# A nanobody against a Burkholderiales DUF4325 domain-containing protein

The target surface covered by this nanobody consists of two helical stretches and the loop between them, where hydrophobic side chains lie among charged ones. The target is a DUF4325 domain-containing protein from Burkholderiales.

Target sequence: MVNIHIKDLVPSASSYADGEVIFKLISEKVAAGEDVVVSFKEIPATPSAFINSAFVRLLEVTSIQNIQQHLKIVDSTKFINDLIKSRLLFASTRH

Starting nanobody: QVQLQESGGGLVQPGGSLRLSCAASGTMSSIELLGWYRQAPGKERELVASITRDSTANYAESVEGRFTISRDNVKNTLYLQMNSLKPEDTAMYYCRDPTRGSWGQGTQVTVSS

Modelled complex:
Amino acid sequence: MVNIHIKDLVPSASSYADGEVIFKLISEKVAAGEDVVVSFKEIPATPSAFINSAFVRLLEVTSIQNIQQHLKIVDSTKFINDLIKSRLLFASTRH
Amino acid sequence: QVQLQESGGGLVQPGGSLRLSCAASGTMSSIELLGWYRQAPGKERELVASITRDSTANYAESVEGRFTISRDNVKNTLYLQMNSLKPEDTAMYYCRDPTRGSWGQGTQVTVSS
């Protein structure tokens, strides 16, 4: 199990490029079935560009079922949770 | 498991320079992201700079243009070149793989006017 805090990896969760750092760190672990916990502590808002590059892009390397089973988002607002869920669901129907 | 050890801190005057080193006990090239963090007295630890395996660097706004992070995967060493130092840069500095839970002892940087 891997625990990461986004604020420890990038100064803000504000861009597609910021999200690529997260993706590079978690993608192989989630794809291999390792449990990954990602904390949004101290990040009250984030744009869809960050969500797309960090999390939605995981669909390039693994299934939605594997993501749901092994990726856990914590310390996030309901808005961020809903955004992640809706973007993942939408993208999974296109793959 | 790779262990990381900080060194290179010291006392400098404002405007001076220091280079911090972070020696790895194993193969650094297996670590996707490495970072330098600092903690000033009475403050929480903060990210100073991070660098990916492919050498993409990110910097806190307060140090951008003054500090340079680099990694040498052959020598298994992470560096932080700190130029134009300010009293506000005084802190204990740590290097870390942010996917690991432990912190080292750090290296003290003191910038005294």

Residues are numbered sequentially along each chain, not by an antibody scheme. All structures and effects on binding are a prediction model's presumably reasonable guesses, not measurements.

At the start, binder Leu33, Leu47 and Pro98 gather around target Leu9, and binder Asp54 forms a salt bridge with target Lys24. Each trial mutates the parent sequence, meaning the best nanobody so far.

## CDR3 and the surroundings of target Leu9 and Lys24

Q: In CDR3, Pro98 rests on target Leu9, and Thr99 on target Val2 and Leu25. What does P98M+T99V do?

A: It is predicted to impair binding severely, and no reliable complex emerges. Losing proline's rigidity may loosen the loop, though the two mutations are not separated.

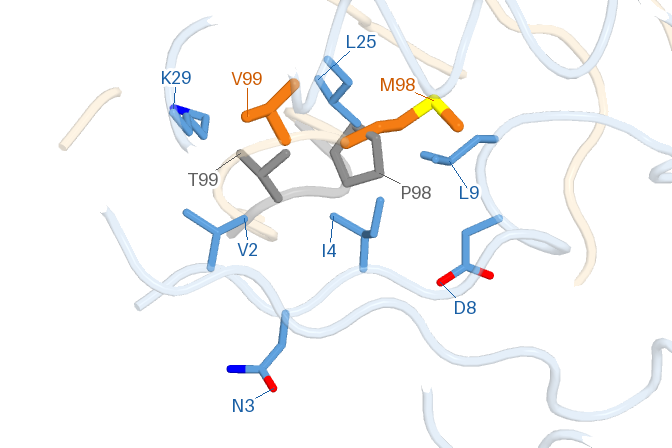
P98M+T99V overlaid on the parent's pose near target Val2, Leu9 and Leu25, with old side chains gray, new ones orange and target residues blue. These views use one predicted model apiece and draw its polar contacts as dashes; the description keeps to bonds found in a majority of the models.

Q: What about D54G+T99I, which changes the CDR2 partner of target Lys24 and the same CDR3 threonine?

A: Predicted binding is greatly impaired, with no trustworthy placement of the nanobody. Glycine cannot form the salt bridge, which is one plausible cause.

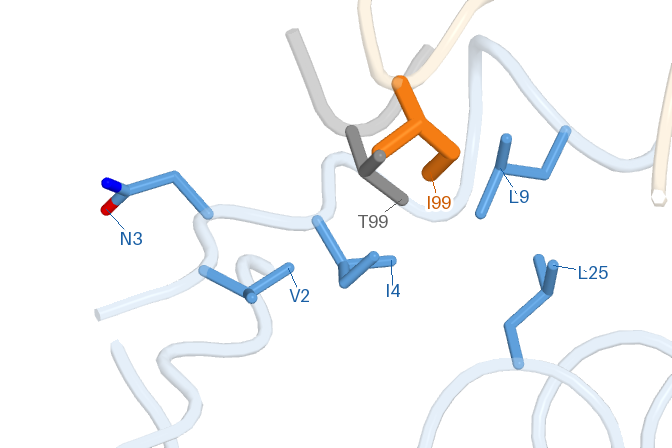
T99I beside target Val2, Ile4, Leu9 and Leu25.

Q: Leu33 in CDR1 touches target Leu9, Val21 and Leu25, while Ser50 in CDR2 hydrogen-bonds to the backbone of that Leu9. How does L33R+S50D fare?

A: The pair is expected to impair binding sharply. The binding mode becomes uncertain, perhaps because two charges would have to shed water against a hydrophobic patch.

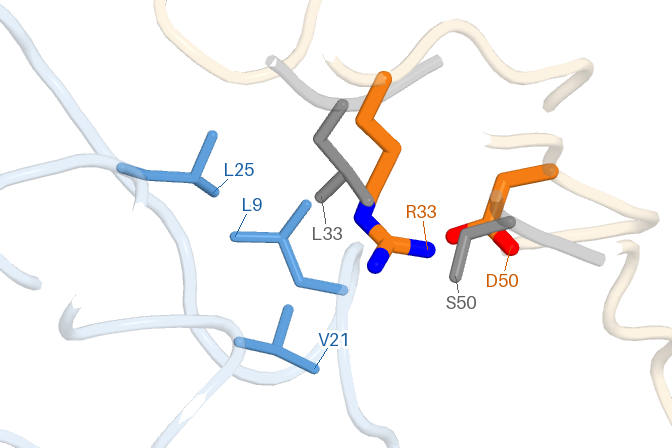
L33R+S50D with target Leu9, Val21 and Leu25.

## CDR2 and CDR1 along the target's loop and helix

Q: In CDR2, Asn58 only grazes target Pro11 and Val21, and Tyr59 grazes the same proline. What follows from N58T+Y59L?

A: This is predicted to improve binding and becomes the parent sequence. Thr58 settles against target Ala17 and Asp18, while Leu59 stays peripheral. Binder Thr52 gains contact with target Val21 and binder Ala60 with target Pro11, although Thr99 leaves target Val2. A snugger fit of the branched threonine seems likely, but either mutation could contribute.

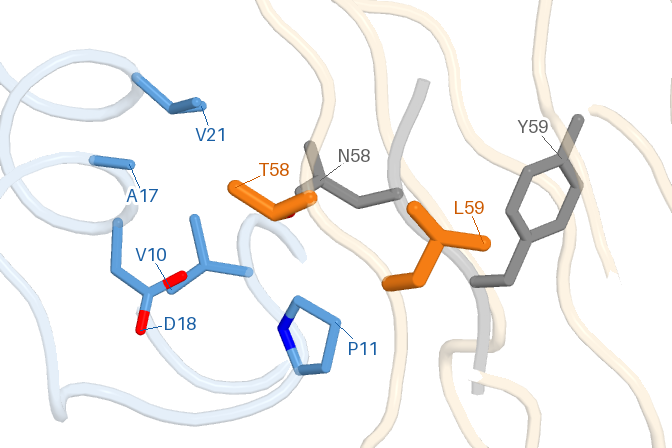
N58T+Y59L near target Pro11, Ala17, Asp18 and Val21.

Q: Glu32 in CDR1 lies against target Lys24 and Leu25, and Ser50 bonds to the backbone of target Leu9. What happens with E32L+S50Y?

A: Modelled binding is heavily impaired, and the nanobody finds no convincing position. Tyrosine keeps a hydroxyl but probably holds it too far out to replace serine's.

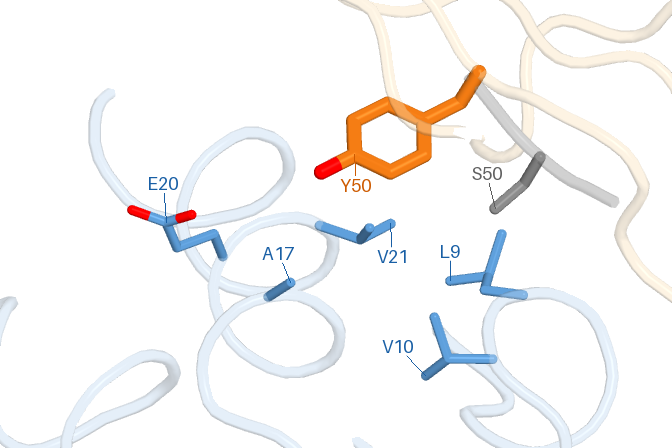
S50Y among target Leu9, Val10 and Val21.

Q: S50K+R96Y replaces that serine along with Arg96, a CDR3 residue without a lasting target contact. What is the result?

A: A large impairment of binding is predicted, with no dependable structure. Lysine may be too long and too charged for the serine's place.

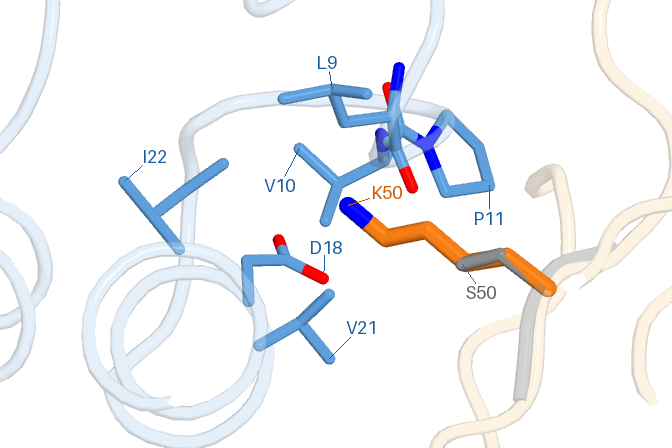
S50K overlaid on the parent's pose near target Leu9, Val10 and Asp18.

Q: Leu33 now contacts target Leu9 and Val21, and Thr56 in CDR2 hydrogen-bonds to target Lys24. How does L33Y+T56Q compare?

A: It is computed to impair binding greatly and leaves the docking unresolved. Both replacements are larger, so crowding or a displaced hydrogen bond could be responsible.

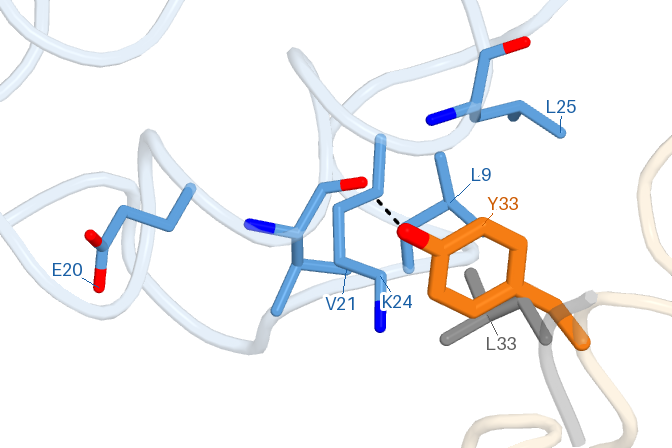
L33Y facing target Leu9, Val21 and Leu25.

Q: Glu32 touches target Lys24 and Leu25, and Thr52 in CDR2 touches target Val21 and Lys24. What does E32Q+T52I bring?

A: Predicted binding improves, and both mutations are carried forward. Gln32 keeps target Leu25 and Ile52 keeps target Lys24. Binder Thr56 adds packing against target Glu20 and Lys24, and Thr58 against target Val10, while Leu33 loses target Val21. Since the mutated residues have fewer partners than before, the benefit may come from their neighbours settling closer.

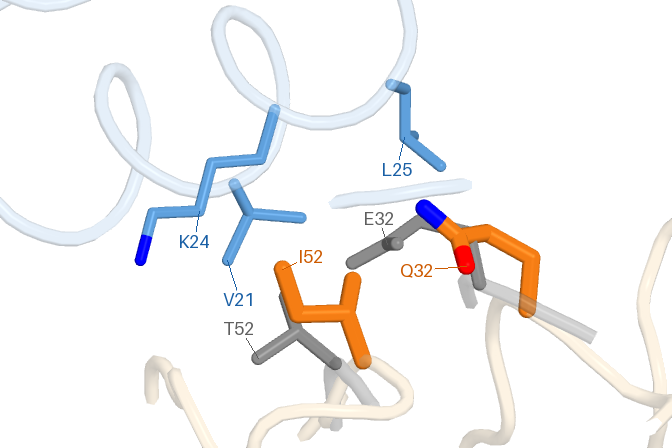
E32Q+T52I beside target Val21, Lys24 and Leu25.

Q: Met28 in CDR1 has no persistent target contact, whereas Thr58 nestles among target Val10, Pro11, Ala17, Asp18 and Val21, hydrogen-bonding to the aspartate's side chain and backbone. What comes of M28L+T58A?

A: The mutations are predicted to impair binding badly, and no clear complex forms in the model. Alanine lacks threonine's hydroxyl and branch, a likely cost, although position 28 could affect loop shape.

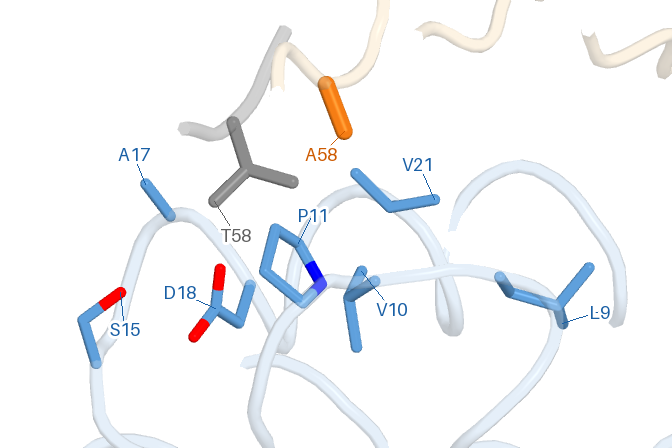
T58A with target Val10, Pro11, Ala17 and Asp18.

Q: Gln32 leans on target Leu25, and Thr56 meets target Glu20 and bonds to target Lys24. What is the effect of Q32Y+T56N?

A: Binding is expected to be strongly impaired. There is no reliable structure to explain why, but tyrosine's bulk or asparagine's different hydrogen-bond geometry might disturb the fit along the helix.

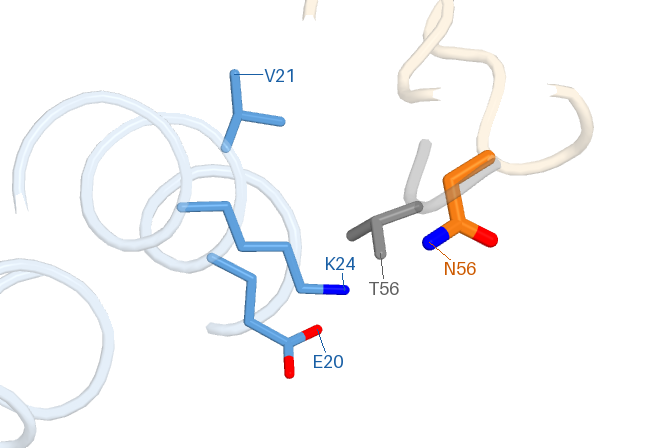
T56N near target Glu20, Val21 and Lys24.

Q: Ser50 and Thr58 hydrogen-bond to target Leu9 and Asp18, respectively. Where does S50I+T58F lead?

A: It severely impairs predicted binding, leaving the nanobody's position in doubt. Both hydroxyls give way to larger nonpolar groups, which probably costs bonds and crowds the interface.

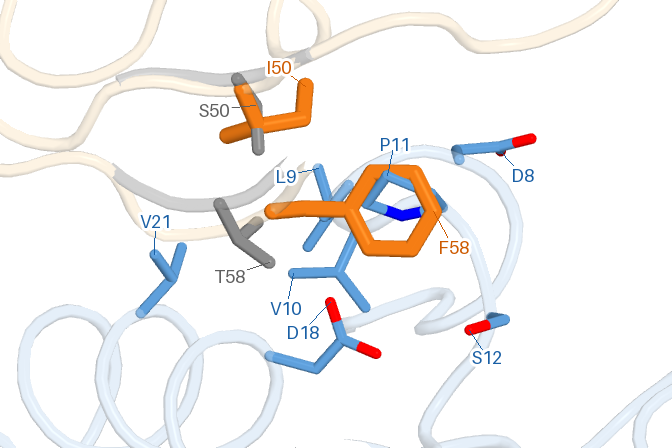
S50I+T58F overlaid on the parent's pose near target Leu9, Pro11 and Asp18.

Q: Leu33 now sits against target Leu9 and Leu25, with Ser50 still bonded to the former's backbone. How about L33P+S50T?

A: The model predicts greatly impaired binding. The nanobody shifts: Pro33 still touches both leucines, but Thr50 only brushes target Asp8 and Leu9. New contacts join binder Ala57, Thr58 and Arg96 to target Val21, Leu9 and Asp18, respectively. These apparently cannot offset the loss of Asp54's salt bridge and of Gln32 and Thr56 packing against target Leu25 and Glu20.

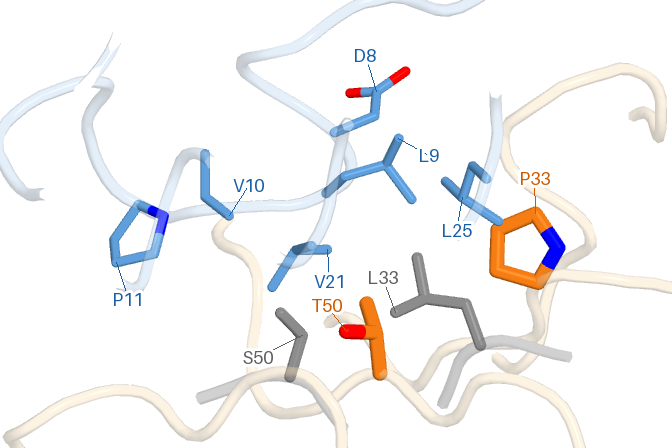
L33P+S50T around target Asp8, Leu9 and Leu25.

Q: Ile52 presses against target Lys24, and Ala57, also in CDR2, hardly reaches target Ala17 and Val21. What does I52E+A57L do?

A: It is predicted to impair binding drastically, with no credible arrangement of the two proteins. Glutamate could in principle pair with the lysine, but it may sit poorly beside target Val21, or Leu57 may lack room.

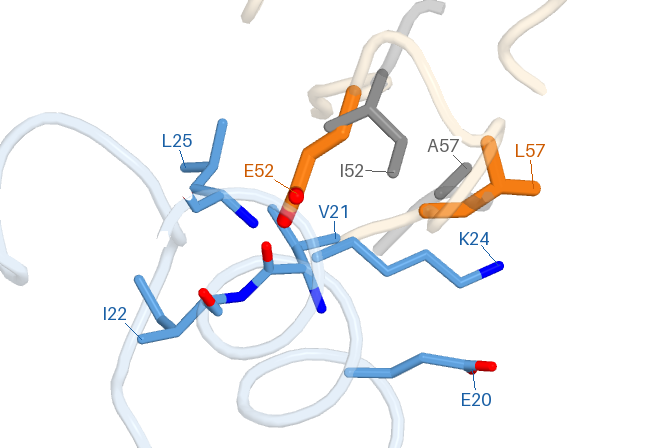
I52E+A57L overlaid on the parent's pose near target Glu20, Val21 and Lys24.

Q: Ile52 contacts target Lys24, while Thr99 by now has no stable partner on the target. What happens with I52V+T99I?

A: Computed binding improves, making this the parent sequence. Val52 touches both target Val21 and Lys24, and binder Gln32 gains a hydrogen bond to that lysine's backbone. Ile99 merely skims target Leu9, so the smaller valine's fit is a plausible, unproven explanation. That T99I is tolerated here also points toward D54G as the trouble in their earlier pairing, though the parent sequence differed.

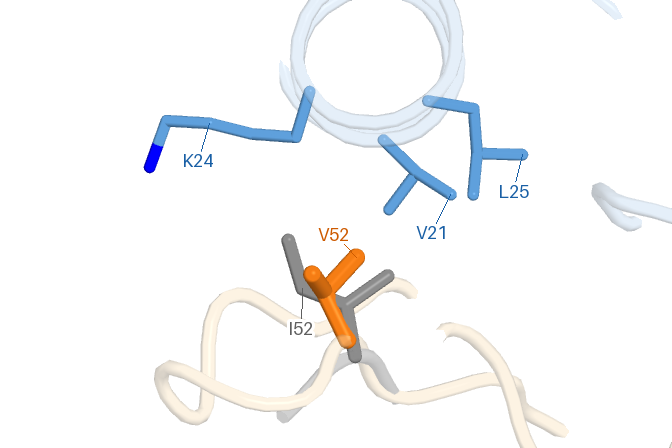
I52V against target Val21, Lys24 and Leu25.

## The hollow beside target Asp18

Q: Asp54 pairs with target Lys24, and Thr58 sits between target Val10, Pro11, Ala17, Asp18 and Val21. How does D54E+T58K fare?

A: Predicted binding is much impaired. Lys58 forms a salt bridge with target Asp18 but gives up target Val10 and Ala17. Glu54 holds no lasting contact, and Thr56 leaves target Glu20, although Ile99 reaches target Ile4. Suitable charges seem insufficient when the side chains are too long.

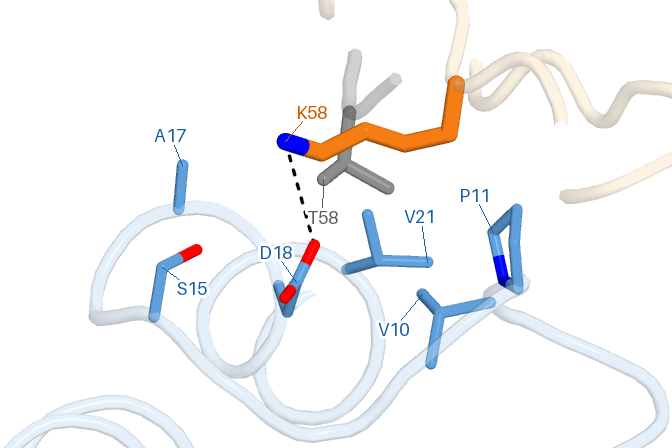
T58K near target Pro11, Asp18 and Val21.

Q: Gln32 bonds to the backbone of target Lys24 and touches target Leu25, while Thr58 bonds to target Asp18. What follows from Q32Y+T58L?

A: Together they are expected to impair binding severely. Tyr32 lies against both of glutamine's partners without the hydrogen bond, and Leu58 keeps only target Val10 and Pro11. Binder Val52 and Asp54 lose target Lys24, Leu33 trades target Leu25 for Val21, and binder Glu44 approaches the like-charged target Glu42. The added bulk may lever CDR2 away from the helix.

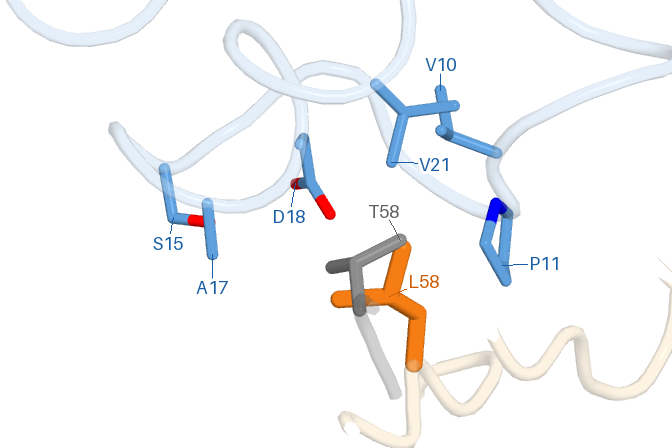
T58L with target Val10, Pro11 and Asp18.

Q: T58S+L59Y changes the threonine in that hollow and its neighbour, which lightly touches target Pro11. What is the outcome?

A: It is predicted to impair binding, though less than the other trials that replace Thr58. Ser58 retains packing only with target Ala17 and Asp18 and lacks the hydrogen bond, while Tyr59 remains marginal. Threonine's methyl group may both fill space and orient its hydroxyl.

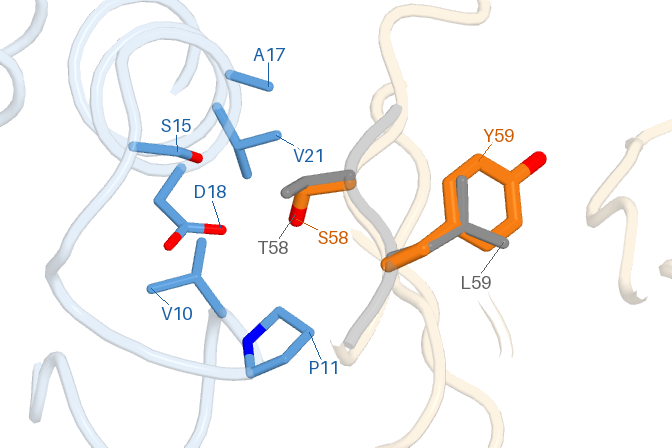
T58S+L59Y beside target Pro11, Ala17 and Asp18.

Q: Val52 spans target Val21 and Lys24, and Thr58 occupies the hollow by target Asp18. What about V52Y+T58F?

A: Modelled binding is sharply impaired, and no dependable complex results. Aromatic rings are probably too large for one or both sites.

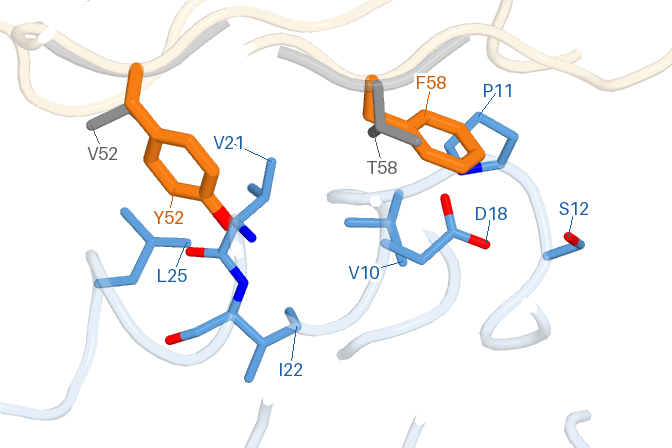
V52Y+T58F overlaid on the parent's pose near target Pro11, Asp18, Val21 and Leu25.

## The whole interface

The best design overall carries E32Q+T52V+N58T+Y59L+T99I. It is predicted to bind far better than the starting nanobody, and its interface is modelled with confidence.

Final nanobody: QVQLQESGGGLVQPGGSLRLSCAASGTMSSIQLLGWYRQAPGKERELVASIVRDSTATLAESVEGRFTISRDNVKNTLYLQMNSLKPEDTAMYYCRDPIRGSWGQGTQVTVSS

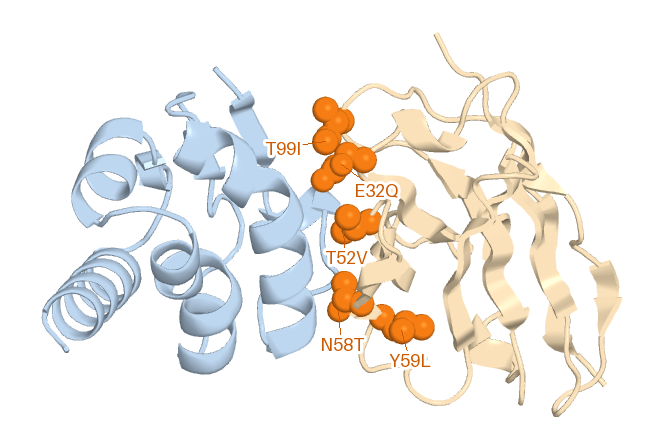
The final complex, with the target pale blue, the binder pale orange and side chains that differ from the start as orange spheres.

Because the mutations come in pairs, preferences at single positions are inferences. The predictions favor a hydrophobic cover for target Leu9, supplied by binder Leu33, Leu47 and Pro98, with binder Leu47 and Ala60 against target Pro11. Alongside it, binder Tyr37 and the small Ser50 hydrogen-bond to the backbone of target Asp8 and Leu9, respectively.

Along the helix, they favor compact, branched side chains on the binder: threonine at 58 to fill the hollow and bond to target Asp18, and valine at 52 against target Val21 and Lys24. That lysine is best surrounded by binder Asp54 for the salt bridge, Thr56 for a hydrogen bond and Gln32 for a bond to its backbone.

On the same predictions, the things to avoid in the binder are aromatic rings at 32, 33, 50, 52 and 58, new charges at 33, 50, 52 and 58, and even conservative replacements of Ser50, Asp54 or Thr58.